A nanobody against a stress-response A/B barrel protein

How do you hold on to a protein surface that mixes grease with charges of both signs? At this helical site, leucines and a phenylalanine lie among arginines, glutamates and an aspartate. A binder has to cover the nonpolar part while finding partners for the polar groups it takes away from water. Our target is a stress-response A/B barrel domain-containing protein from Oscillospiraceae, and our binder is a nanobody. Nobody has measured binding here: every structure and every outcome is a computed prediction.

The target sequence is MDEISGHGHCAAAGYCDGTVAGAAVYWPMKHCIIAKYTPQAYERREELLPRIREIFAVAGEIPGVRGAEVYSNCVARENRYDVMIVLEMDRAALVRYDESEMHHRWKDEFGGLLEKKAIFDYG

The nanobody starts as QVQLQESGGGLVQPGGSLRLSCAASGTIVSIHTMGWYRQAPGKERELVASIFTGGLTIYAESVEGRFTISRDNVKNTLYLQMNSLKPEDTAMYYCRDFRHRSWGQGTQVTVSS

The two are predicted to dock like this:
């Protein structure tokens, strides 16, 4: 059966799940960083947002990362985080992202400005 | 190669003041995000203050209103002015250039009566 996977035939949904050599098979995911500022950083959140965007603007230069989007929380209620960063990438790229200079810059410049951070990967 | 050299620490009474200096070479303090960290015995290193390109400053809650981060572009030097010092400010203080991820050697601040 799967010896013929060399040129993969998608006769039915699901048959193409990575068994075809030479096909562009990838495992996309979204890497989500959800963060809450310290109260002091929160007071400067409008000035910090463009700095975050600047750091993540080069994410697409990492092999297997397609880019990043940065979102501000828009609802002022309890139990909310302040900013969310969503990177779209292949799963294999997570290690390259973790080791990248932009990821180190994010951690160094913002790590001490956050009181909470959560990671959620999906796709 | 980036080199950072802290100075200005010492022993001081509660309520006193100190000014820490961080002389930099191999980098330009005005064009990188710079910061001061401190590490008390048995504790993790914590961010005290940051200064971003363009001059935005952010302080830890424990030091806000008492400490001021600044830089002198002519001398290529980062400063931390520390006023109203408390015993809990006792720590080794380090400066850092975030772009080059460099640390200085540290300078000891001890606040005790």
């Amino acid at each position: 059966m799967d010896e013929i996977s060399g040129h993969g035939h998608c006769a039915a949904a699901g048959y193409c799940d990575g068994t075809v050599a030479g096909a562009a098979v990838y495992w996309p995911m979204k890497h989500c960083i959800i963060a809450k500022y310290t109260p002091q950083a929160y007071e400067r959140r409008e000035e910090l947002l463009p700095r975050i965007r600047e750091i993540f603007a080069v994410a697409g230069e990492i092999p297997g990362v397609r880019g990043a989007e940065v979102y501000s929380n828009c609802v002022a209620r309890e139990n909310r985080y302040d900013v969310m960063i969503v990177l779209e990438m292949d799963r294999a790229a997570l290690v390259r992202y973790d080791e990248s200079e932009m990821h180190h810059r994010w951690k160094d410049e913002f790590g001490g400005l956050l009181e909470k951070k959560a990671i959620f990967d999906y796709g | 190669q980036v080199q950072l050299q802290e100075s200005g620490g010492g022993l001081v009474q509660p309520g006193g003041s100190l000014r820490l200096s961080c002389a930099a070479s191999g980098t330009i303090v005005s064009i990188h995000t710079m910061g001061w960290y401190r590490q008390a015995p048995g504790k993790e290193r914590e961010l005290v203050a940051s200064i971003f390109t363009g001059g935005l400053t952010i302080y830890a809650e424990s030091v806000e209103g008492r400490f001021t981060i600044s830089r002198d572009n002519v001398k290529n030097t980062l400063y931390l002015q520390m006023n109203s010092l408390k015993p809990e400010d006792t720590a080794m203080y380090y400066c850092r250039d975030f772009r080059h991820r460099s640390w200085g050697q540290g300078t000891q601040v001890t606040v005790s009566s």

Residues are numbered sequentially along each chain, without an antibody numbering scheme. Each trial makes one mutation in the nanobody and compares it with the best design so far, which we call the reference.

We begin with Thr33 to Asp, in CDR1. The threonine packs against the target's Glu109 and hydrogen bonds to it. Computed against the starting design, the outcome is negative for binding. The model cannot place the mutant with confidence, so we have no new contacts to read. Probably a carboxylate is repelled by the glutamate that a neutral hydroxyl could pair with.

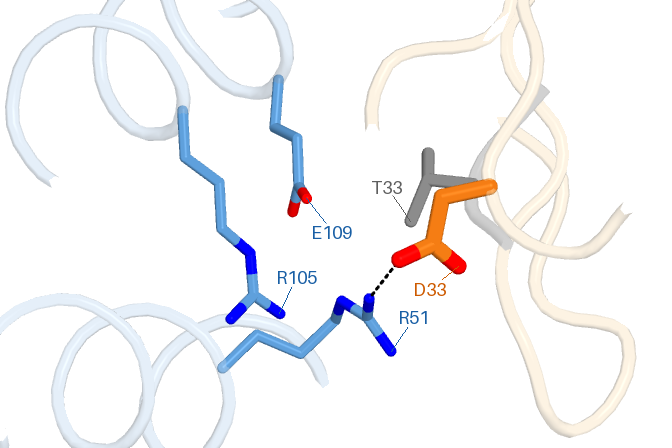
Thr33 to Asp near the target's Arg51, Arg105 and Glu109, with the old side chain in gray, the new one in orange and target residues in blue. Each close-up shows one of several predicted models, with close polar atoms joined by dashes; a bond that most other predictions lack is treated as absent in the text.

Next is Leu56 to Phe, in CDR2, where the leucine rests on the target's Arg44, Glu47 and Leu48. When modeled, this mutation appears to impair binding severely. No reliable complex emerges. Both side chains are hydrophobic, so the likely trouble is the size and shape of the rigid ring.

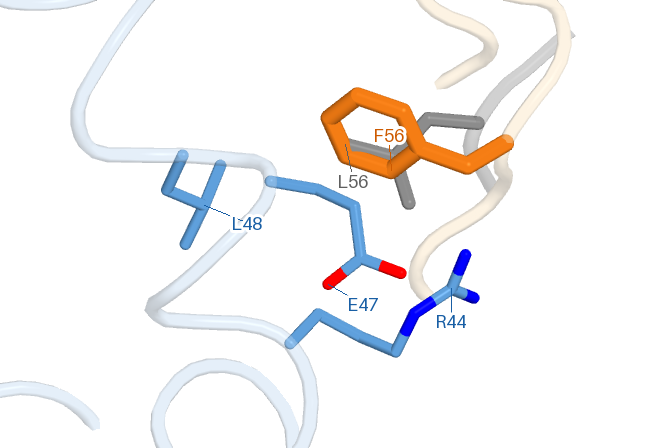
Leu56 to Phe, with the target's Arg44, Glu47 and Leu48.

His32 to Asn changes a CDR1 residue that has no consistent contact with the target. Predicted binding improves, and this design becomes the reference. The asparagine just grazes the target's Arg51, Arg105 and Glu109, while over in CDR3 the nanobody's Arg101 gains a salt bridge to the target's Glu101. A compact amide may let the loops settle better against this charged surface, though such light contacts explain little by themselves.

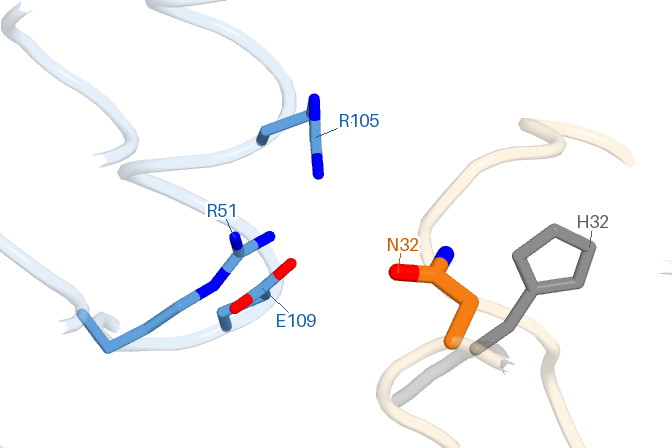
His32 to Asn, with the target's Arg51, Arg105 and Glu109.

With Asn32 in place, we try Arg96 to Asn. This CDR3 arginine forms a salt bridge with the target's Asp108. The computed outcome is strongly negative for binding, and the nanobody's position becomes uncertain. Asparagine has neither the charge nor the reach of arginine, which suggests that the ion pair is an important anchor.

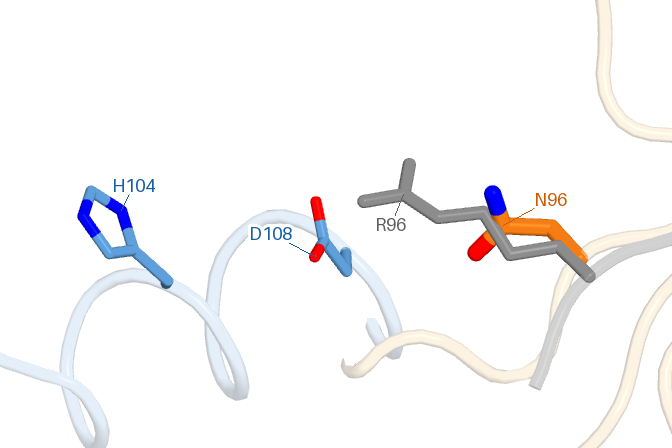
Arg96 to Asn, with the target's His104 and Asp108.

Further along CDR3 comes Phe98 to Ser. The ring lies against the target's Asp108 and Glu109. In the model, the mutation appears to enhance binding, so we carry it forward. Serine still touches Asp108 but gives up the packing on Glu109. A bulky nonpolar ring is plausibly a poor neighbor for carboxylates, shielding them from water without offering a good hydrogen bond in return.

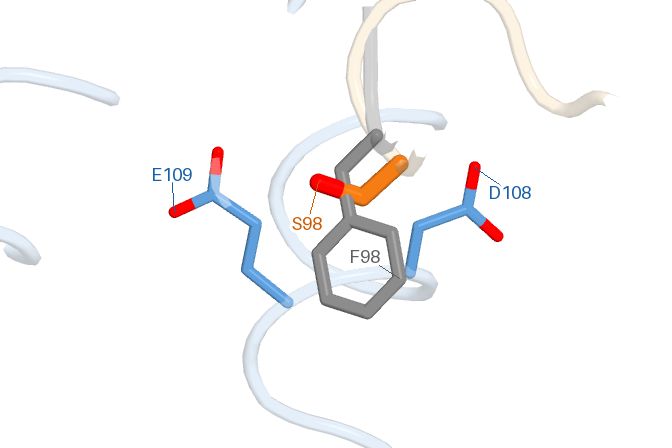
Phe98 to Ser, with the target's Asp108 and Glu109.

Next door is Arg99 to Gly. Here the arginine presses against the target's Arg105, positive charge beside positive charge. Predicted binding improves over the reference, and Gly99 joins Asn32 and Ser98. The glycine only skims the target's Glu101 and Arg105, but hydrogen bonds appear around it: from the nanobody's Asn32 to Arg105, from its Ser98 to Glu109, and from its framework Tyr37 to the backbone of Asp108. Removing the repulsion probably lets these groups meet, and the flexibility of glycine may help too.

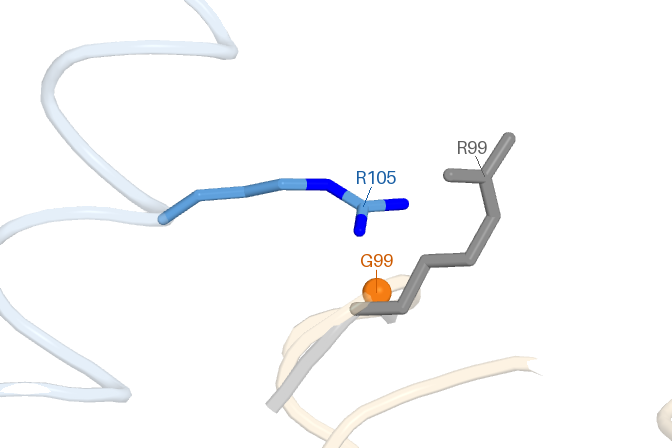
Arg99 to Gly, with the target's Arg105.

Back in CDR2, we take Ile58 to Leu. The isoleucine sits against the target's Gln40, Ala41, Arg44, Leu48 and Leu113. Computed against the reference, the outcome is sharply negative for binding. Leucine keeps Arg44, Leu48 and Leu113 but loses Gln40 and Ala41, and a new hydrogen bond from the nanobody's Ser98 to the target's Arg105 does not compensate. These side chains are isomers, so the fit seems to depend on shape, with isoleucine branching closer to the backbone.

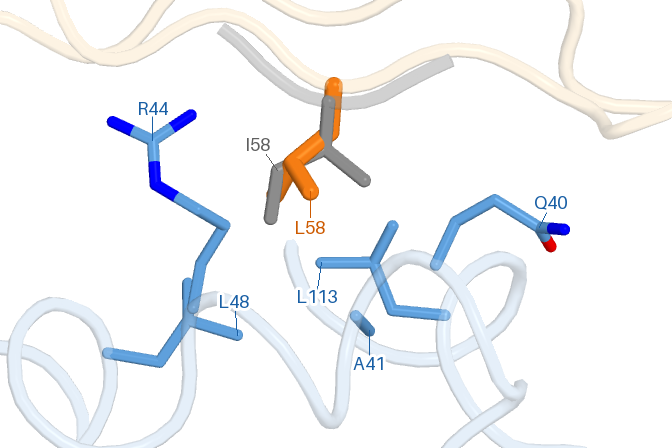
Ile58 to Leu, with the target's Gln40, Ala41, Arg44, Leu48 and Leu113.

Tyr59 to Phe removes a hydroxyl from a CDR2 residue that only brushes the target's Gln40. As modeled, it appears to leave binding essentially unaffected, and we keep the tyrosine. Phenylalanine makes the same glancing contact, so the hydroxyl seems to contribute little.

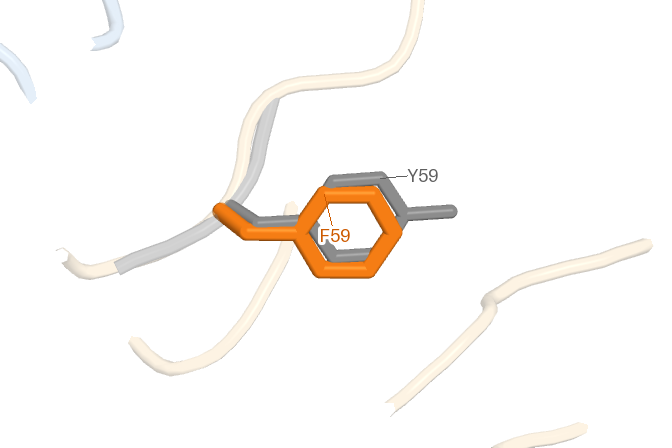
Tyr59 to Phe, with no target residue near enough to be drawn.

Now consider Phe52 to Trp, also in CDR2. The phenylalanine nestles among the target's Leu48, Arg51, Phe110 and Leu113. Predicted binding deteriorates greatly, and the model finds no dependable arrangement for the pair. The likely reading is that this largely hydrophobic patch accommodates a phenyl ring but has no room for the larger indole.

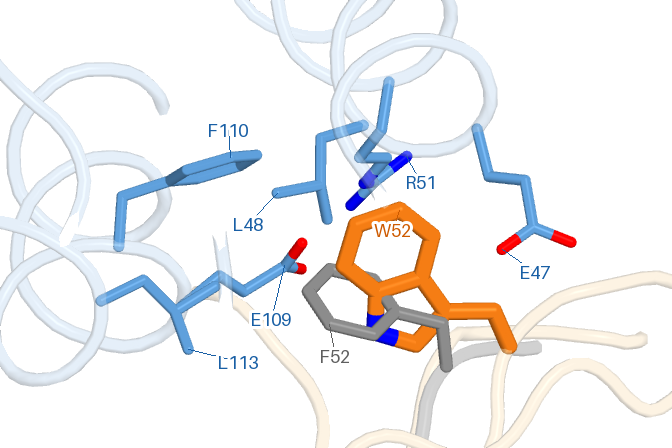
Phe52 to Trp, with target residues including Leu48, Arg51, Phe110 and Leu113.

With Ser98 to Thr, we add a methyl group to a residue that now touches the target's Glu109 and hydrogen bonds to it. The computed outcome is negative for binding. Threonine packs against the target's Asp108 and Glu109, but the hydrogen bond is gone, as is the one between the nanobody's Asn32 and the target's Arg105. The extra methyl may turn the hydroxyl away and nudge the neighboring loop.

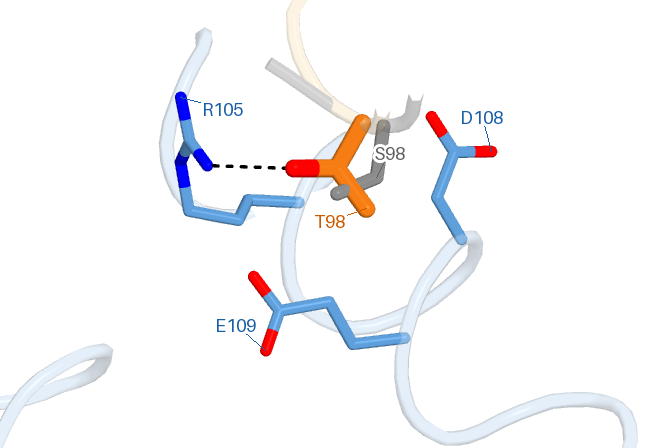
Ser98 to Thr, with the target's Arg105, Asp108 and Glu109.

Asn32 to Ser shortens the CDR1 side chain that hydrogen bonds to the target's Arg105. When modeled, it appears to impair binding. Serine makes no lasting contact with the target, and the nanobody's Tyr37 loses its bond to the target's Asp108 backbone. Since histidine also lacked a stable contact here, smallness alone is probably not the point. Asparagine seems to put a hydrogen bond acceptor at a suitable distance.

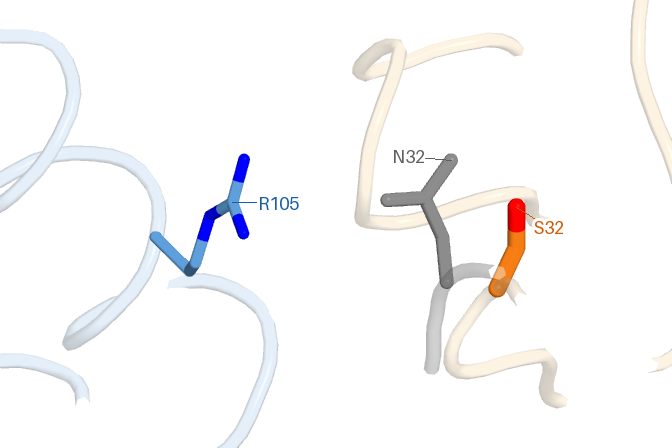
Asn32 to Ser, with the target's Arg105.

Ser98 to Asn puts an amide in place of the hydroxyl that bonds to the target's Glu109. Predicted binding deteriorates relative to the reference. Asparagine rests on the target's Asp108 without bonding to Glu109, and the link from the nanobody's Asn32 to the target's Arg105 disappears again. Phenylalanine, threonine and asparagine are all larger than serine, which suggests that this position needs to be very small as well as polar.

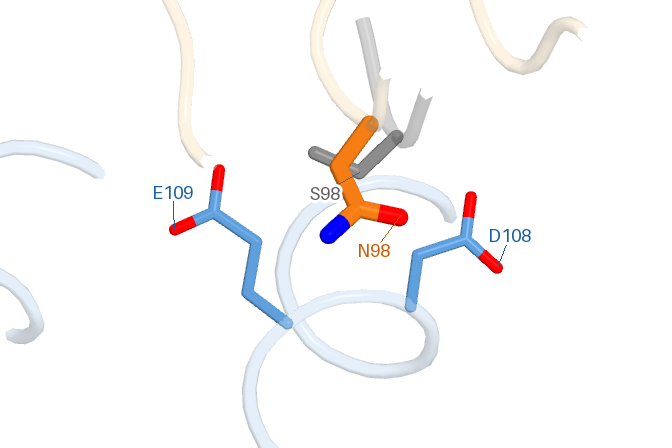
Ser98 to Asn, with the target's Asp108 and Glu109.

Phe52 to Tyr adds a hydroxyl to the ring that contacts the target's Leu48, Arg51, Phe110 and Leu113. The computed outcome is strongly negative for binding, with no trustworthy placement of the nanobody. The hydroxyl may collide with the target or be buried without a partner. Tyrosine and tryptophan both add bulk and a polar group, so we cannot say which matters more.

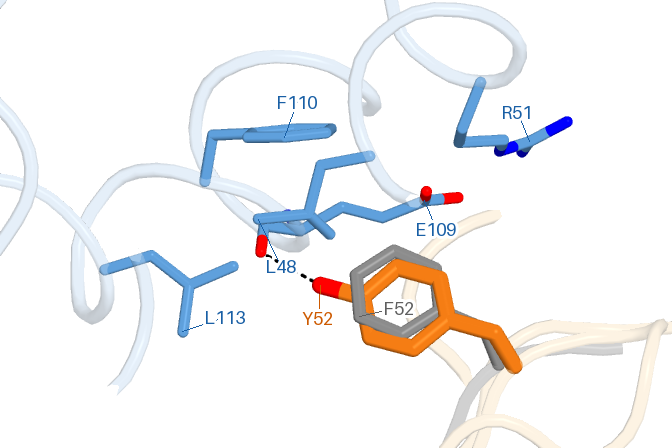
Phe52 to Tyr, with the target's Leu48, Arg51, Glu109, Phe110 and Leu113.

Tyr59 to Leu replaces the whole aromatic ring at the residue that grazes the target's Gln40. In the model, binding appears about the same, and the reference stands. Leucine touches Gln40 just as lightly. With tyrosine, phenylalanine and leucine performing alike, this side chain probably lies outside the working part of the interface.

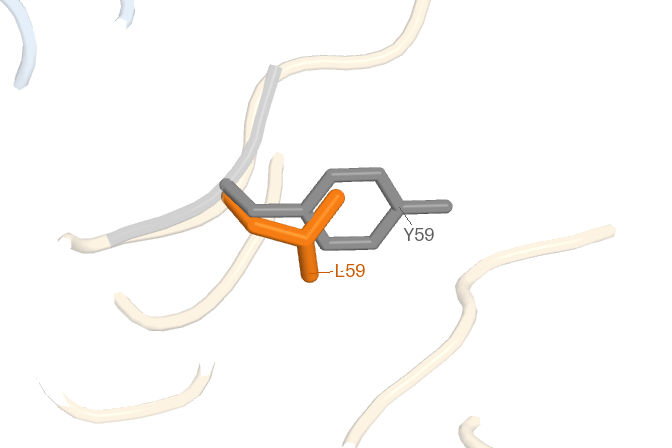
Tyr59 to Leu, with no target residue close enough to appear.

Leu56 to Ala trims the side chain lying across the target's Arg44, Glu47 and Leu48. Predicted binding deteriorates sharply. Alanine reaches only Glu47, giving up the packing on Arg44 and Leu48. Set beside the phenylalanine result, this suggests a narrow size window, in which leucine covers the surface without crowding it.

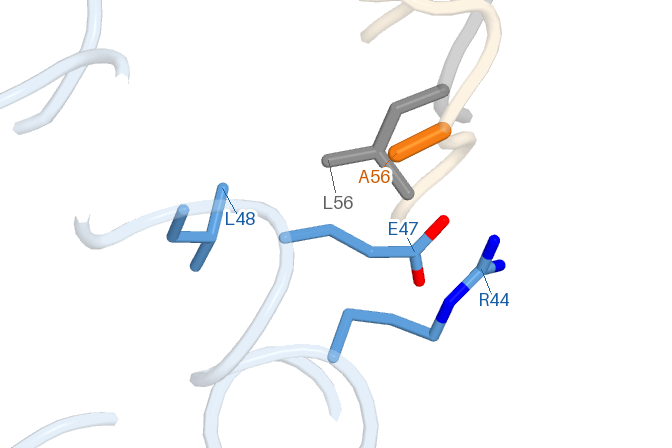
Leu56 to Ala, with the target's Arg44, Glu47 and Leu48.

Thr57 to Pro alters a CDR2 residue that hydrogen bonds to the target's Arg44 through its backbone. Computed against the reference, the outcome is heavily negative for binding, and the model settles on no convincing complex. Proline has no amide hydrogen and restricts the backbone angles. It may therefore disrupt that bond or displace the nanobody's Leu56 and Ile58 on either side.

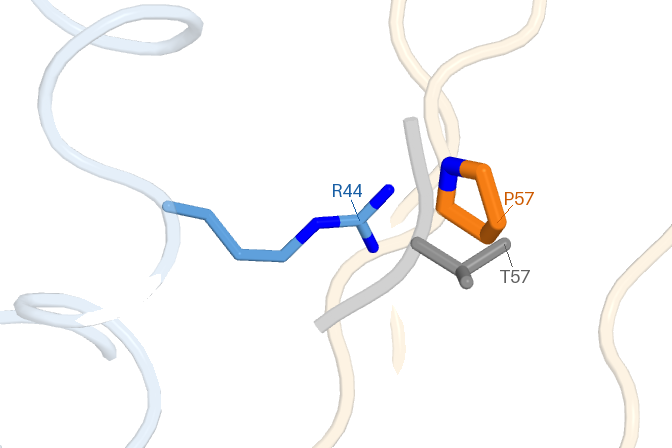
Thr57 to Pro, with the target's Arg44.

Ile58 to Tyr brings an aromatic ring to the position that touches the target's Gln40, Ala41, Arg44, Leu48 and Leu113. As modeled, it appears to impair binding severely. The predicted arrangement is too uncertain to show new contacts. A space that suits even leucine poorly is unlikely to accept a long, flat phenol.

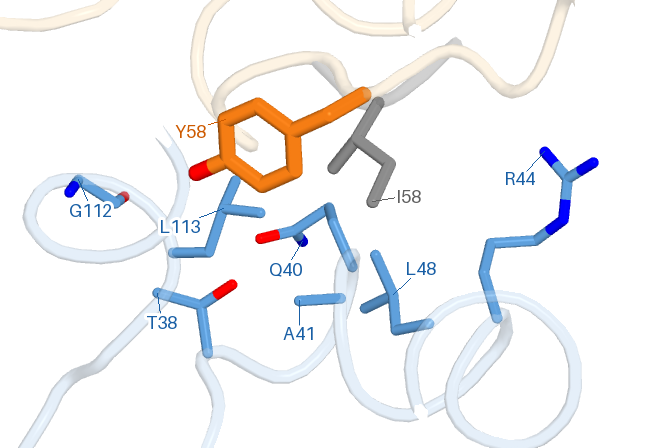
Ile58 to Tyr laid onto the reference's pose, with target residues including Gln40, Ala41, Arg44, Leu48 and Leu113.

The best design overall carries His32 to Asn, Phe98 to Ser and Arg99 to Gly. It is predicted to bind far better than the start, although confidence in its modeled interface is only moderate.

Its sequence is QVQLQESGGGLVQPGGSLRLSCAASGTIVSINTMGWYRQAPGKERELVASIFTGGLTIYAESVEGRFTISRDNVKNTLYLQMNSLKPEDTAMYYCRDSGHRSWGQGTQVTVSS

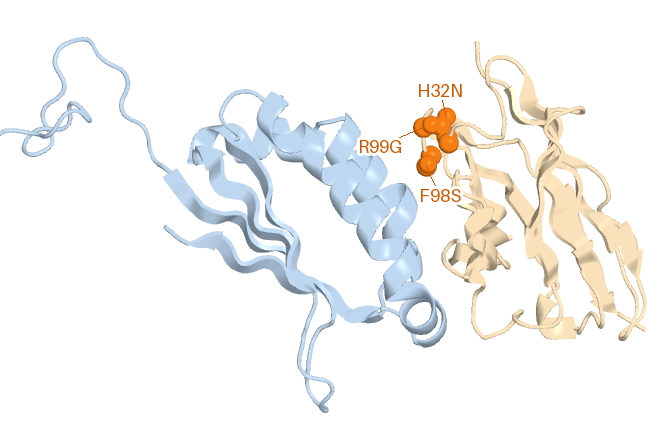
The final complex, with the target in pale blue, the nanobody in pale orange and the side chains that differ from the start as orange spheres.

So what does this target want? On the hydrophobic side, around its Leu48, Phe110 and Leu113, the predictions favor a closely fitted CDR2. That means Phe52 with nothing added to the ring, medium-sized Leu56 and beta-branched Ile58, with the backbone of Thr57 free to bond to the target's Arg44. The nanobody's position 59 tolerates both replacements tried. Its framework Leu47 and Glu61 also touch the target, but they remain untested.

On the charged side, the predictions favor opposite charges and compact polar groups. The nanobody's Arg96 pairs with the target's Asp108, the hydroxyls of its Thr33 and Ser98 meet the target's Glu109, and its Asn32 meets the target's Arg105, with Gly99 leaving room. The nanobody's Tyr37 and Arg101, also untested, add polar contacts alongside. The models argue against an acid facing the target's Glu109, an arginine beside its Arg105, anything larger than serine at the nanobody's position 98, proline at 57, and changes of size or shape at 52, 56 and 58.